# Side-chain changes in a nanobody against a DOD-type homing endonuclease domain

The target was a protein from Candidatus Nealsonbacteria containing a DOD-type homing endonuclease domain, and the sequence may represent only one domain. The site lay on helices and adjoining loops in its C-terminal half.

Target sequence: MKPQGKLIKWNPRIAYIVGLITTDGNLSSDARHPEITSNDIQLLNTAKKCLGIRNKITPKLSGFTKEKSCYRIQFGNVILYKWLCGIGLMPHKTRRLKSLKIPNKYFFDFLRGHLDGDGCIRKFMDPVYPNAQRLYIAFNSASFSHINWLKRKIKSLANINGFMMKNNTIFCLTYAKKESMLLIPHLYPPNRKIPLLKRKYKIVKEFLTPR

Starting nanobody: QVQLVESGGGPVEAGGSLRLSCAASGRTSRILAMAWFRQAPGKEREFLSVLILQVNIVSIADSVKGRFTMSRDPAKITVYLQMNGLKPEDTAVYYCAAKGYYSTGSYNDPSAYDDWGQGTQVTVSS

The predicted pose of the binder on its target:
Amino acid sequence: MKPQGKLIKWNPRIAYIVGLITTDGNLSSDARHPEITSNDIQLLNTAKKCLGIRNKITPKLSGFTKEKSCYRIQFGNVILYKWLCGIGLMPHKTRRLKSLKIPNKYFFDFLRGHLDGDGCIRKFMDPVYPNAQRLYIAFNSASFSHINWLKRKIKSLANINGFMMKNNTIFCLTYAKKESMLLIPHLYPPNRKIPLLKRKYKIVKEFLTPR
Amino acid sequence: QVQLVESGGGPVEAGGSLRLSCAASGRTSRILAMAWFRQAPGKEREFLSVLILQVNIVSIADSVKGRFTMSRDPAKITVYLQMNGLKPEDTAVYYCAAKGYYSTGSYNDPSAYDDWGQGTQVTVSS
Repeated sequence: MKPQGKLIKWNPRIAYIVGLITTDGNLSSDARHPEITSNDIQLLNTAKKCLGIRNKITPKLSGFTKEKSCYRIQFGNVILYKWLCGIGLMPHKTRRLKSLKIPNKYFFDFLRGHLDGDGCIRKFMDPVYPNAQRLYIAFNSASFSHINWLKRKIKSLANINGFMMKNNTIFCLTYAKKESMLLIPHLYPPNRKIPLLKRKYKIVKEFLTPR
Repeated sequence: QVQLVESGGGPVEAGGSLRLSCAASGRTSRILAMAWFRQAPGKEREFLSVLILQVNIVSIADSVKGRFTMSRDPAKITVYLQMNGLKPEDTAVYYCAAKGYYSTGSYNDPSAYDDWGQGTQVTVSS
């Protein structure tokens, strides 16, 4: 639990957390409790380490059925809550989210959090060149304003073009072939201590050259 | 801080070949990409090629595609520019540059590069 009154400073870990909260998180209506939900216990344990908290990871139950739907951590931190709002996060963000005030230096740490929360990574064999594997990376949002902002930021900071499509109510920003290969060094710099979701990193690692 | 040292420049006759080297030292684990630029007298720095280390992808400027190739030493952070079919218009100072993981900007933009070598002169005679 972070002490009250401490100034929150940008760093790679907090940027990653902002990415997680943007996708798998919620800001409570009481203005006090950020929350992160996920089916991935490793992701929630990583989030606890980034935040320096010991809060329990608990099951989140569906209403009437009382069946487990996922896991969550919820924590009280008014200073962090207000700081997150100042960046552009809000309660009930699903379709309302727009751009966020992320420093350029930490944007790809934020983007890794976004990927780990709601993104998709797949590999598949090239149908034309059967010994060639291809990497597919996608970012998802119900908010066009938000996903289009991601597309523009990635283009601006790294000159990498994504392909946008809509599937029902979800906008999908996809990087494939050359573009996915250009993107992964920005997402996964060589640092043993960067926060990440291991199951997604395992797929990407197959495409990275050992140092 | 990264130090870059170019070598292999000098005079060469038109149609000839040269191989430039750039050795990186210091905090080389911070290097995302290494690139070659050149600057002829009175002109702006021109992008030639870049190698992105972790994915081993090379991109070469259209103006020199087919004549120049870029490669690296598999054991260390040293990159090479092989220049074939040299012409008098290739006369310039050739610079090696390194781009860090937290630098922003396109790979072909000189302002995106954190560290630069001193340059090596290539002079192509008729």

All structures and effects on binding were computed, and none was measured. Numbering is sequential along each chain, with no antibody scheme applied. Changes always refer to the binder, and each variant was made from the working design, the best at that point.

## 1. Positions 31 and 32

With I to W at position 31 and L to F at position 32, the variant was predicted to perform far worse than the starting design. In CDR1, I31 had made a backbone hydrogen bond to target R211, and L32 had rested against target P185. The variant could not be placed reliably, perhaps because the aromatic rings crowded the loop.

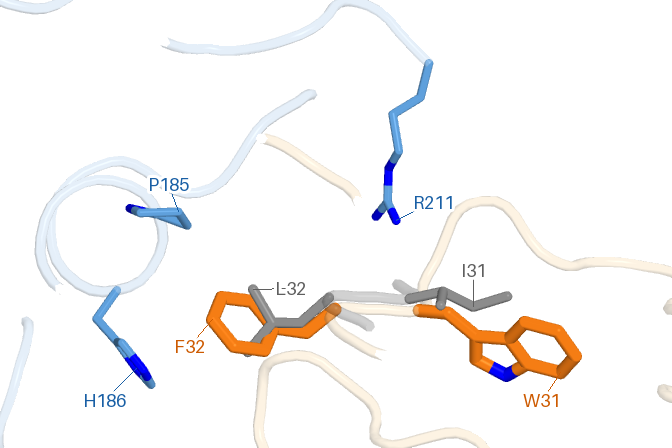
I to W at position 31 and L to F at position 32 near target P185, H186 and R211, with old side chains gray, new ones orange and target residues blue. Only one of the repeated predictions is pictured each time, with dashes for its possible hydrogen bonds; only those that persist from model to model count as bonds in the text.

## 2. Positions 52 and 101

Under I to R at position 52 and Y to F at position 101, predicted affinity fell sharply. I52 in CDR2 had grazed target L182 and P185, while Y101 in CDR3 had lain against target P185, P189 and P190. No dependable pose emerged. A charge beside nonpolar residues or the missing hydroxyl could have been responsible.

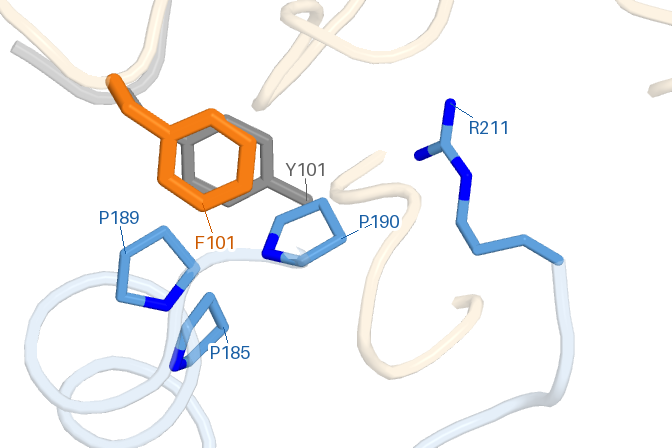
Y to F at position 101, overlaid on the earlier pose, near target P185, P189 and P190.

## 3. Positions 31 and 104

The computed effect of I to L at position 31 with T to R at position 104 was strongly unfavorable. I31 had bonded through its backbone, whereas T104 in CDR3 had fitted against target N104 and L157. The pose became uncertain. A long, charged arginine may have been a poor substitute for compact threonine.

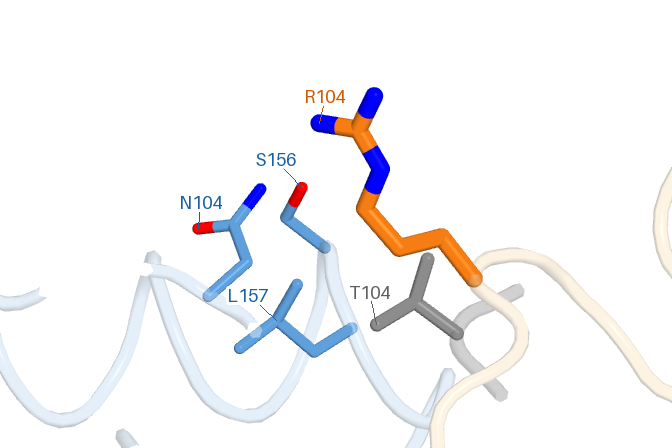
T to R at position 104 beside target N104, S156 and L157.

## 4. Positions 101 and 107

Y to F at position 101 and Y to L at position 107 were predicted to weaken binding greatly. These CDR3 tyrosines had respectively covered the target's prolines and hydrogen-bonded to target H186. Neither replacement carries a hydroxyl, which may explain why no credible complex was obtained.

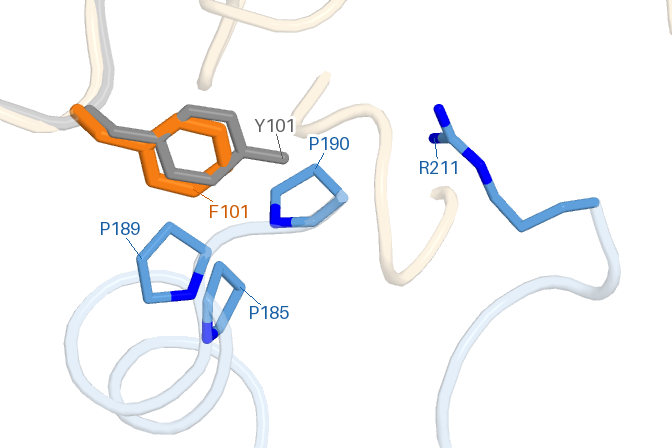
Y to F at position 101 near target P185, P189 and P190.

## 5. Positions 53 and 104

Relative to the working design, L to Y at position 53 and T to A at position 104 made the modelled interaction weaker. L53 in CDR2 had only brushed target T209 and R211. Alanine offers less surface than threonine to target N104 and L157, but the pose was too uncertain to confirm a loss of contact.

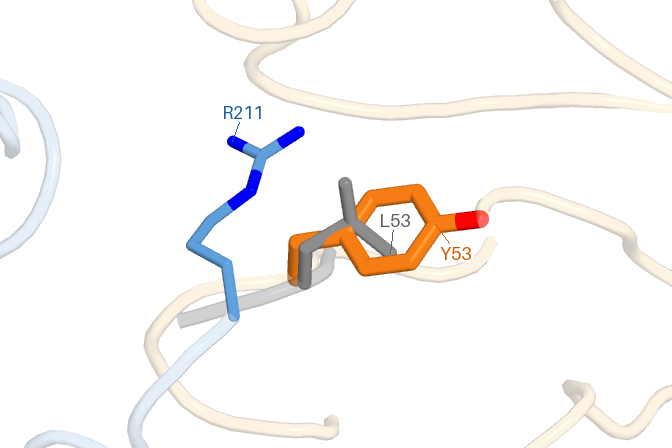
L to Y at position 53 near target R211.

## 6. Positions 32, 55 and 102

The variant with L to I at position 32, V to Y at position 55 and Y to Q at position 102 was predicted to outperform the working design. I32 reached target H186 and P189 as well as P185. In CDR2, Y55 kept valine's contacts with target M181, I184 and P185, added L208, and hydrogen-bonded to the M181 backbone. Q102 in CDR3 stayed against target K105.

The pose shifted. Binder Q54 lost its hydrogen bonds to target T209 but met L208, and binder I57 left target M181. Y101 gained contact with target R192 and a backbone hydrogen bond to H186. Fuller coverage of the nonpolar patch plausibly helped, although no change was tested alone. All three were carried forward.

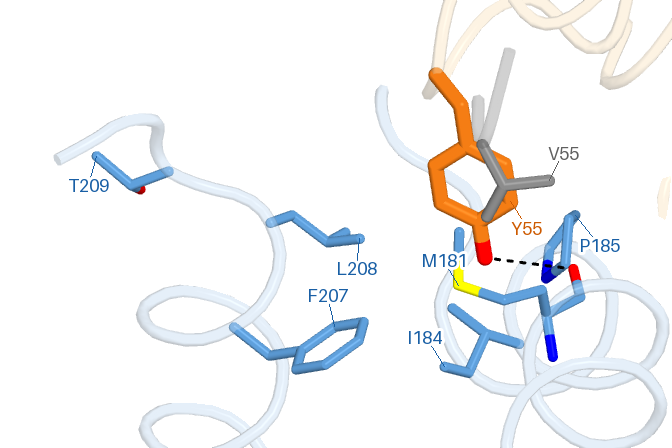
V to Y at position 55 among target M181, I184, P185 and L208.

## 7. Positions 55, 99 and 105

Predicted affinity declined under Y to V at position 55, K to R at position 99 and G to F at position 105. V55 retained target M181 and I184 but gave up P185, L208 and the hydrogen bond. In CDR3, R99 lost lysine's marginal contact with target H186, while F105 leaned on H186 and lacked glycine's backbone bond to target L157. The pose moved, drawing I32 from target P185 and H186 toward P190. The new contacts apparently did not offset the losses.

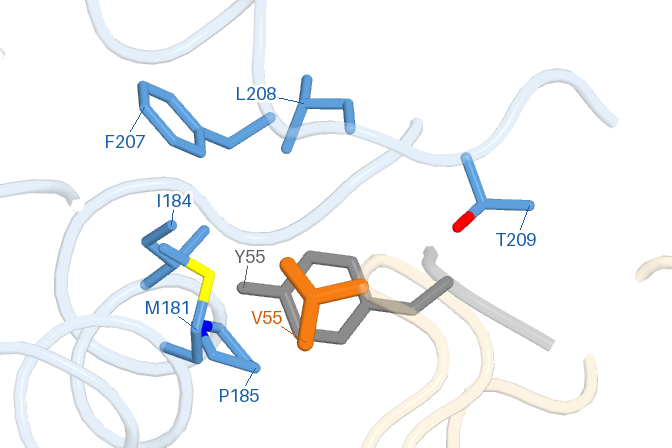
Y to V at position 55 near target M181, I184, P185 and L208.

## 8. Positions 55 and 101

Y to S at position 55 with Y to Q at position 101 had a markedly unfavorable predicted effect. Y55 had covered the patch around target M181, and Y101 had contacted target D109, H186, P189 and R192. The variant had no trustworthy placement. Both replacements can hydrogen-bond, but they probably could not supply the broad surface of a ring.

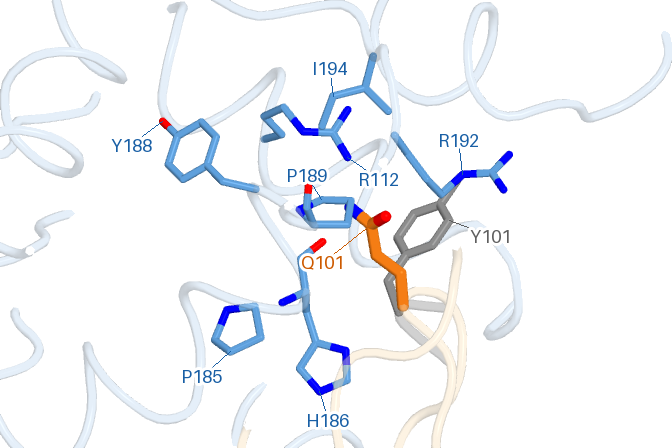
Y to Q at position 101, overlaid on the earlier pose, near target H186, P189 and R192.

## 9. Positions 29 and 101

S to W at position 29 and Y to L at position 101 were predicted to weaken binding severely. S29 in CDR1 had sat against target N191, where tryptophan may have been too large. Leucine lacked the ring and hydroxyl that Y101 had presented near target D109 and R192. The binding geometry was unresolved.

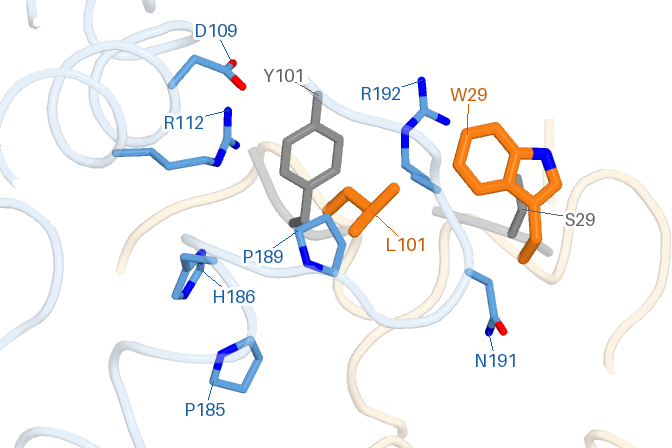
S to W at position 29 and Y to L at position 101, overlaid on the earlier pose, near target D109, H186, N191 and R192.

## 10. Positions 104 and 107

T to L at position 104 and Y to W at position 107 made the computed interaction much weaker. T104 had touched target L157, and Y107 had lain against target L182 while hydrogen-bonding to its backbone. No reliable pose remained, possibly because both replacements added bulk and removed a hydroxyl.

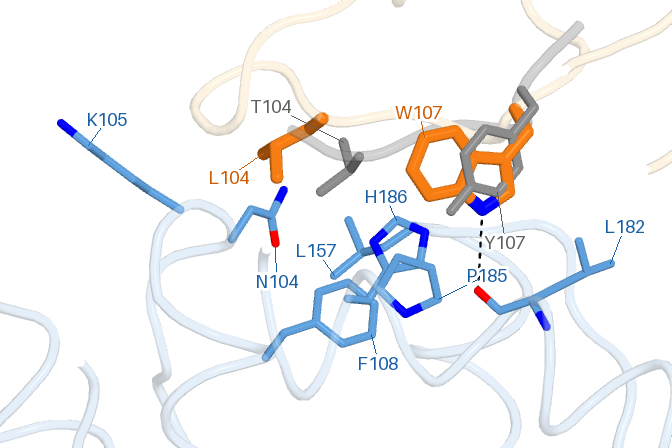
T to L at position 104 and Y to W at position 107 near target L157, L182 and H186.

## 11. Positions 30 and 101

With R to E at position 30 and Y to H at position 101, predicted performance fell far below that of the working design. R30 in CDR1 had barely reached target R192. Histidine is smaller than tyrosine and may not have spanned the space between target D109, H186 and P189. Without a credible pose, the charge reversal could not be assessed.

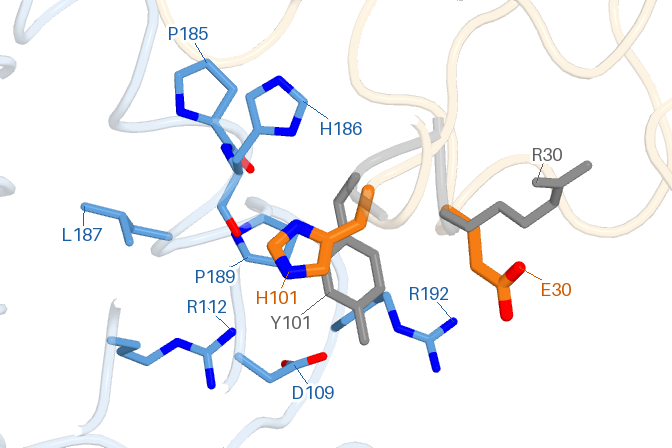
R to E at position 30 and Y to H at position 101, overlaid on the earlier pose, near target D109, H186 and R192.

## 12. Positions 30 and 58

Under R to E at position 30 and V to T at position 58, predicted affinity rose sharply. E30 formed a salt bridge with target R192, replacing a glancing approach between like charges. Position 58 in CDR2 made no consistent target contact with either residue. The salt bridge was the likelier cause, though it was not isolated, and the result pointed to H101 as the liability in variant 11. Both changes were carried forward.

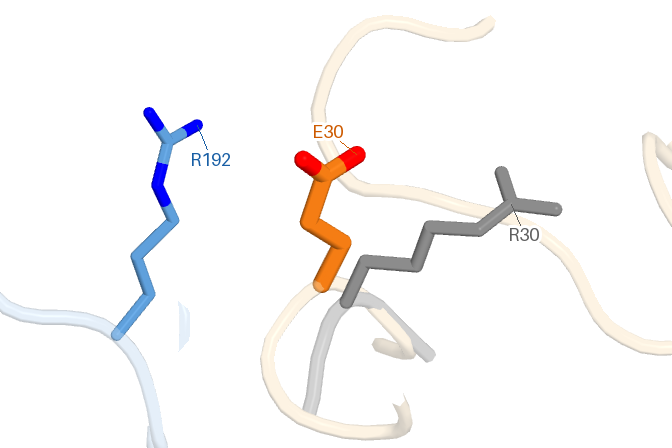
R to E at position 30 beside target R192.

## 13. Positions 29 and 104

The modelled effect of S to W at position 29 with T to F at position 104 was highly unfavorable. S29 had skimmed target N191 and R192, and T104 had nestled against target N104 and L157. The variant could not be positioned with confidence, suggesting too little room for a ring at one or both positions.

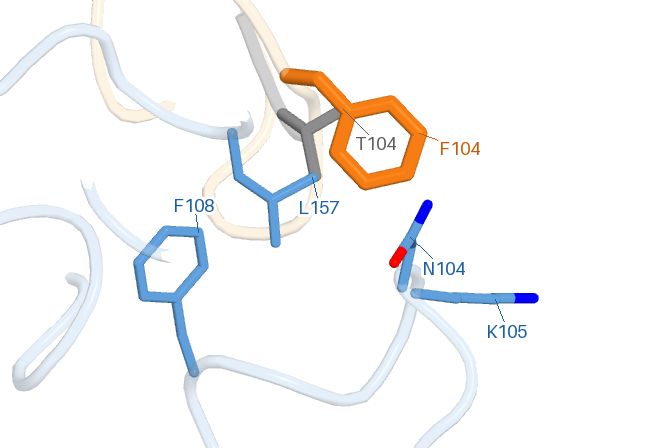
T to F at position 104 near target N104, K105, F108 and L157.

## 14. Positions 30, 32 and 101

E to Y at position 30, I to L at position 32 and Y to F at position 101 were predicted to weaken binding greatly. The binder adopted a different pose. Y30 made no lasting contact in place of the salt bridge, and L32 kept only target P185. Y101 had hydrogen-bonded to target D109 and H186, whereas F101 lay against target P190 and P210. Losing these polar anchors probably contributed.

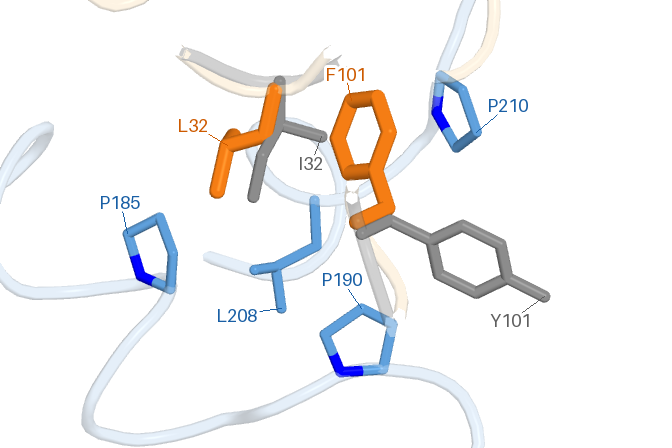
I to L at position 32 and Y to F at position 101, with the old binder overlaid on the new pose, near target P185, P190 and P210.

## 15. Positions 29 and 100

Relative to the working design, S to H at position 29 and G to Y at position 100 made the predicted interaction weaker. Position 29 traded faint contact with target N191 and R192 for equally faint contact with P190 and N191. Y100 in CDR3, like glycine, only grazed target H186. I32 lost target P189 and Q102 lost target K105, so the added bulk may have disturbed both loops.

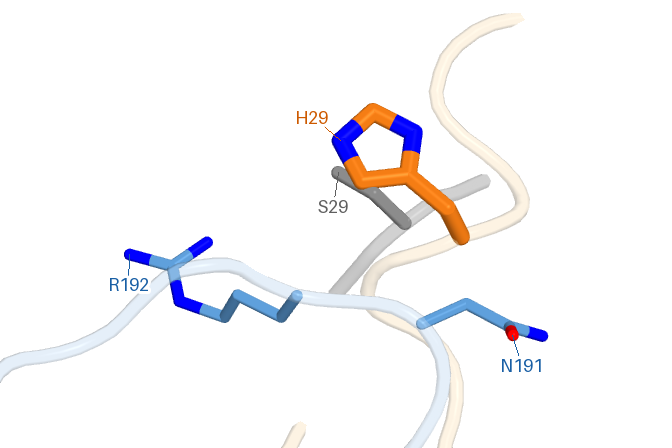
S to H at position 29 near target N191 and R192.

## What the predictions favored

Variant 12 was the best design overall, with a confidently modelled interface and far better predicted binding than the start. It carried E30, I32, Y55, T58 and Q102.

Final nanobody: QVQLVESGGGPVEAGGSLRLSCAASGRTSEIIAMAWFRQAPGKEREFLSVLILQYNITSIADSVKGRFTMSRDPAKITVYLQMNGLKPEDTAVYYCAAKGYQSTGSYNDPSAYDDWGQGTQVTVSS

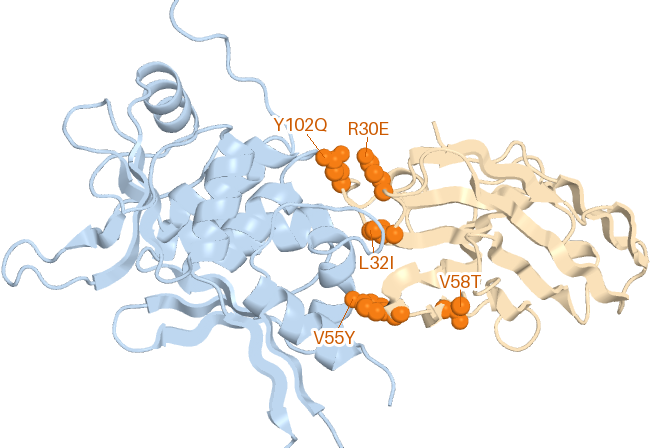
The final complex, with the target pale blue, the binder pale orange and side chains that differ from the start as orange spheres.

The predictions favored an acidic residue at binder position 30, facing target R192, and isoleucine at 32 against target P185, H186 and P189. Tyrosine suited position 55, covering target M181, I184, P185 and L208 while bonding to the M181 backbone. Beside it, binder Q54 bonded to the backbone of target Y188.

In CDR3, they favored Y101, whose ring and hydrogen bonds engaged target D109, H186, P189 and R192. Binder Q102 also bonded to target D109. Small residues at binder positions 104 to 106 fitted against target N104, L157 and N159, and binder Y107 bonded to the backbone of target L182.

Because changes came in groups, individual contributions remained inferences. The predictions argued against replacing Y101 or T104, removing the hydroxyl at 107 or the acid at 30, shrinking Y55, and adding bulky rings at binder positions 29, 100 or 105.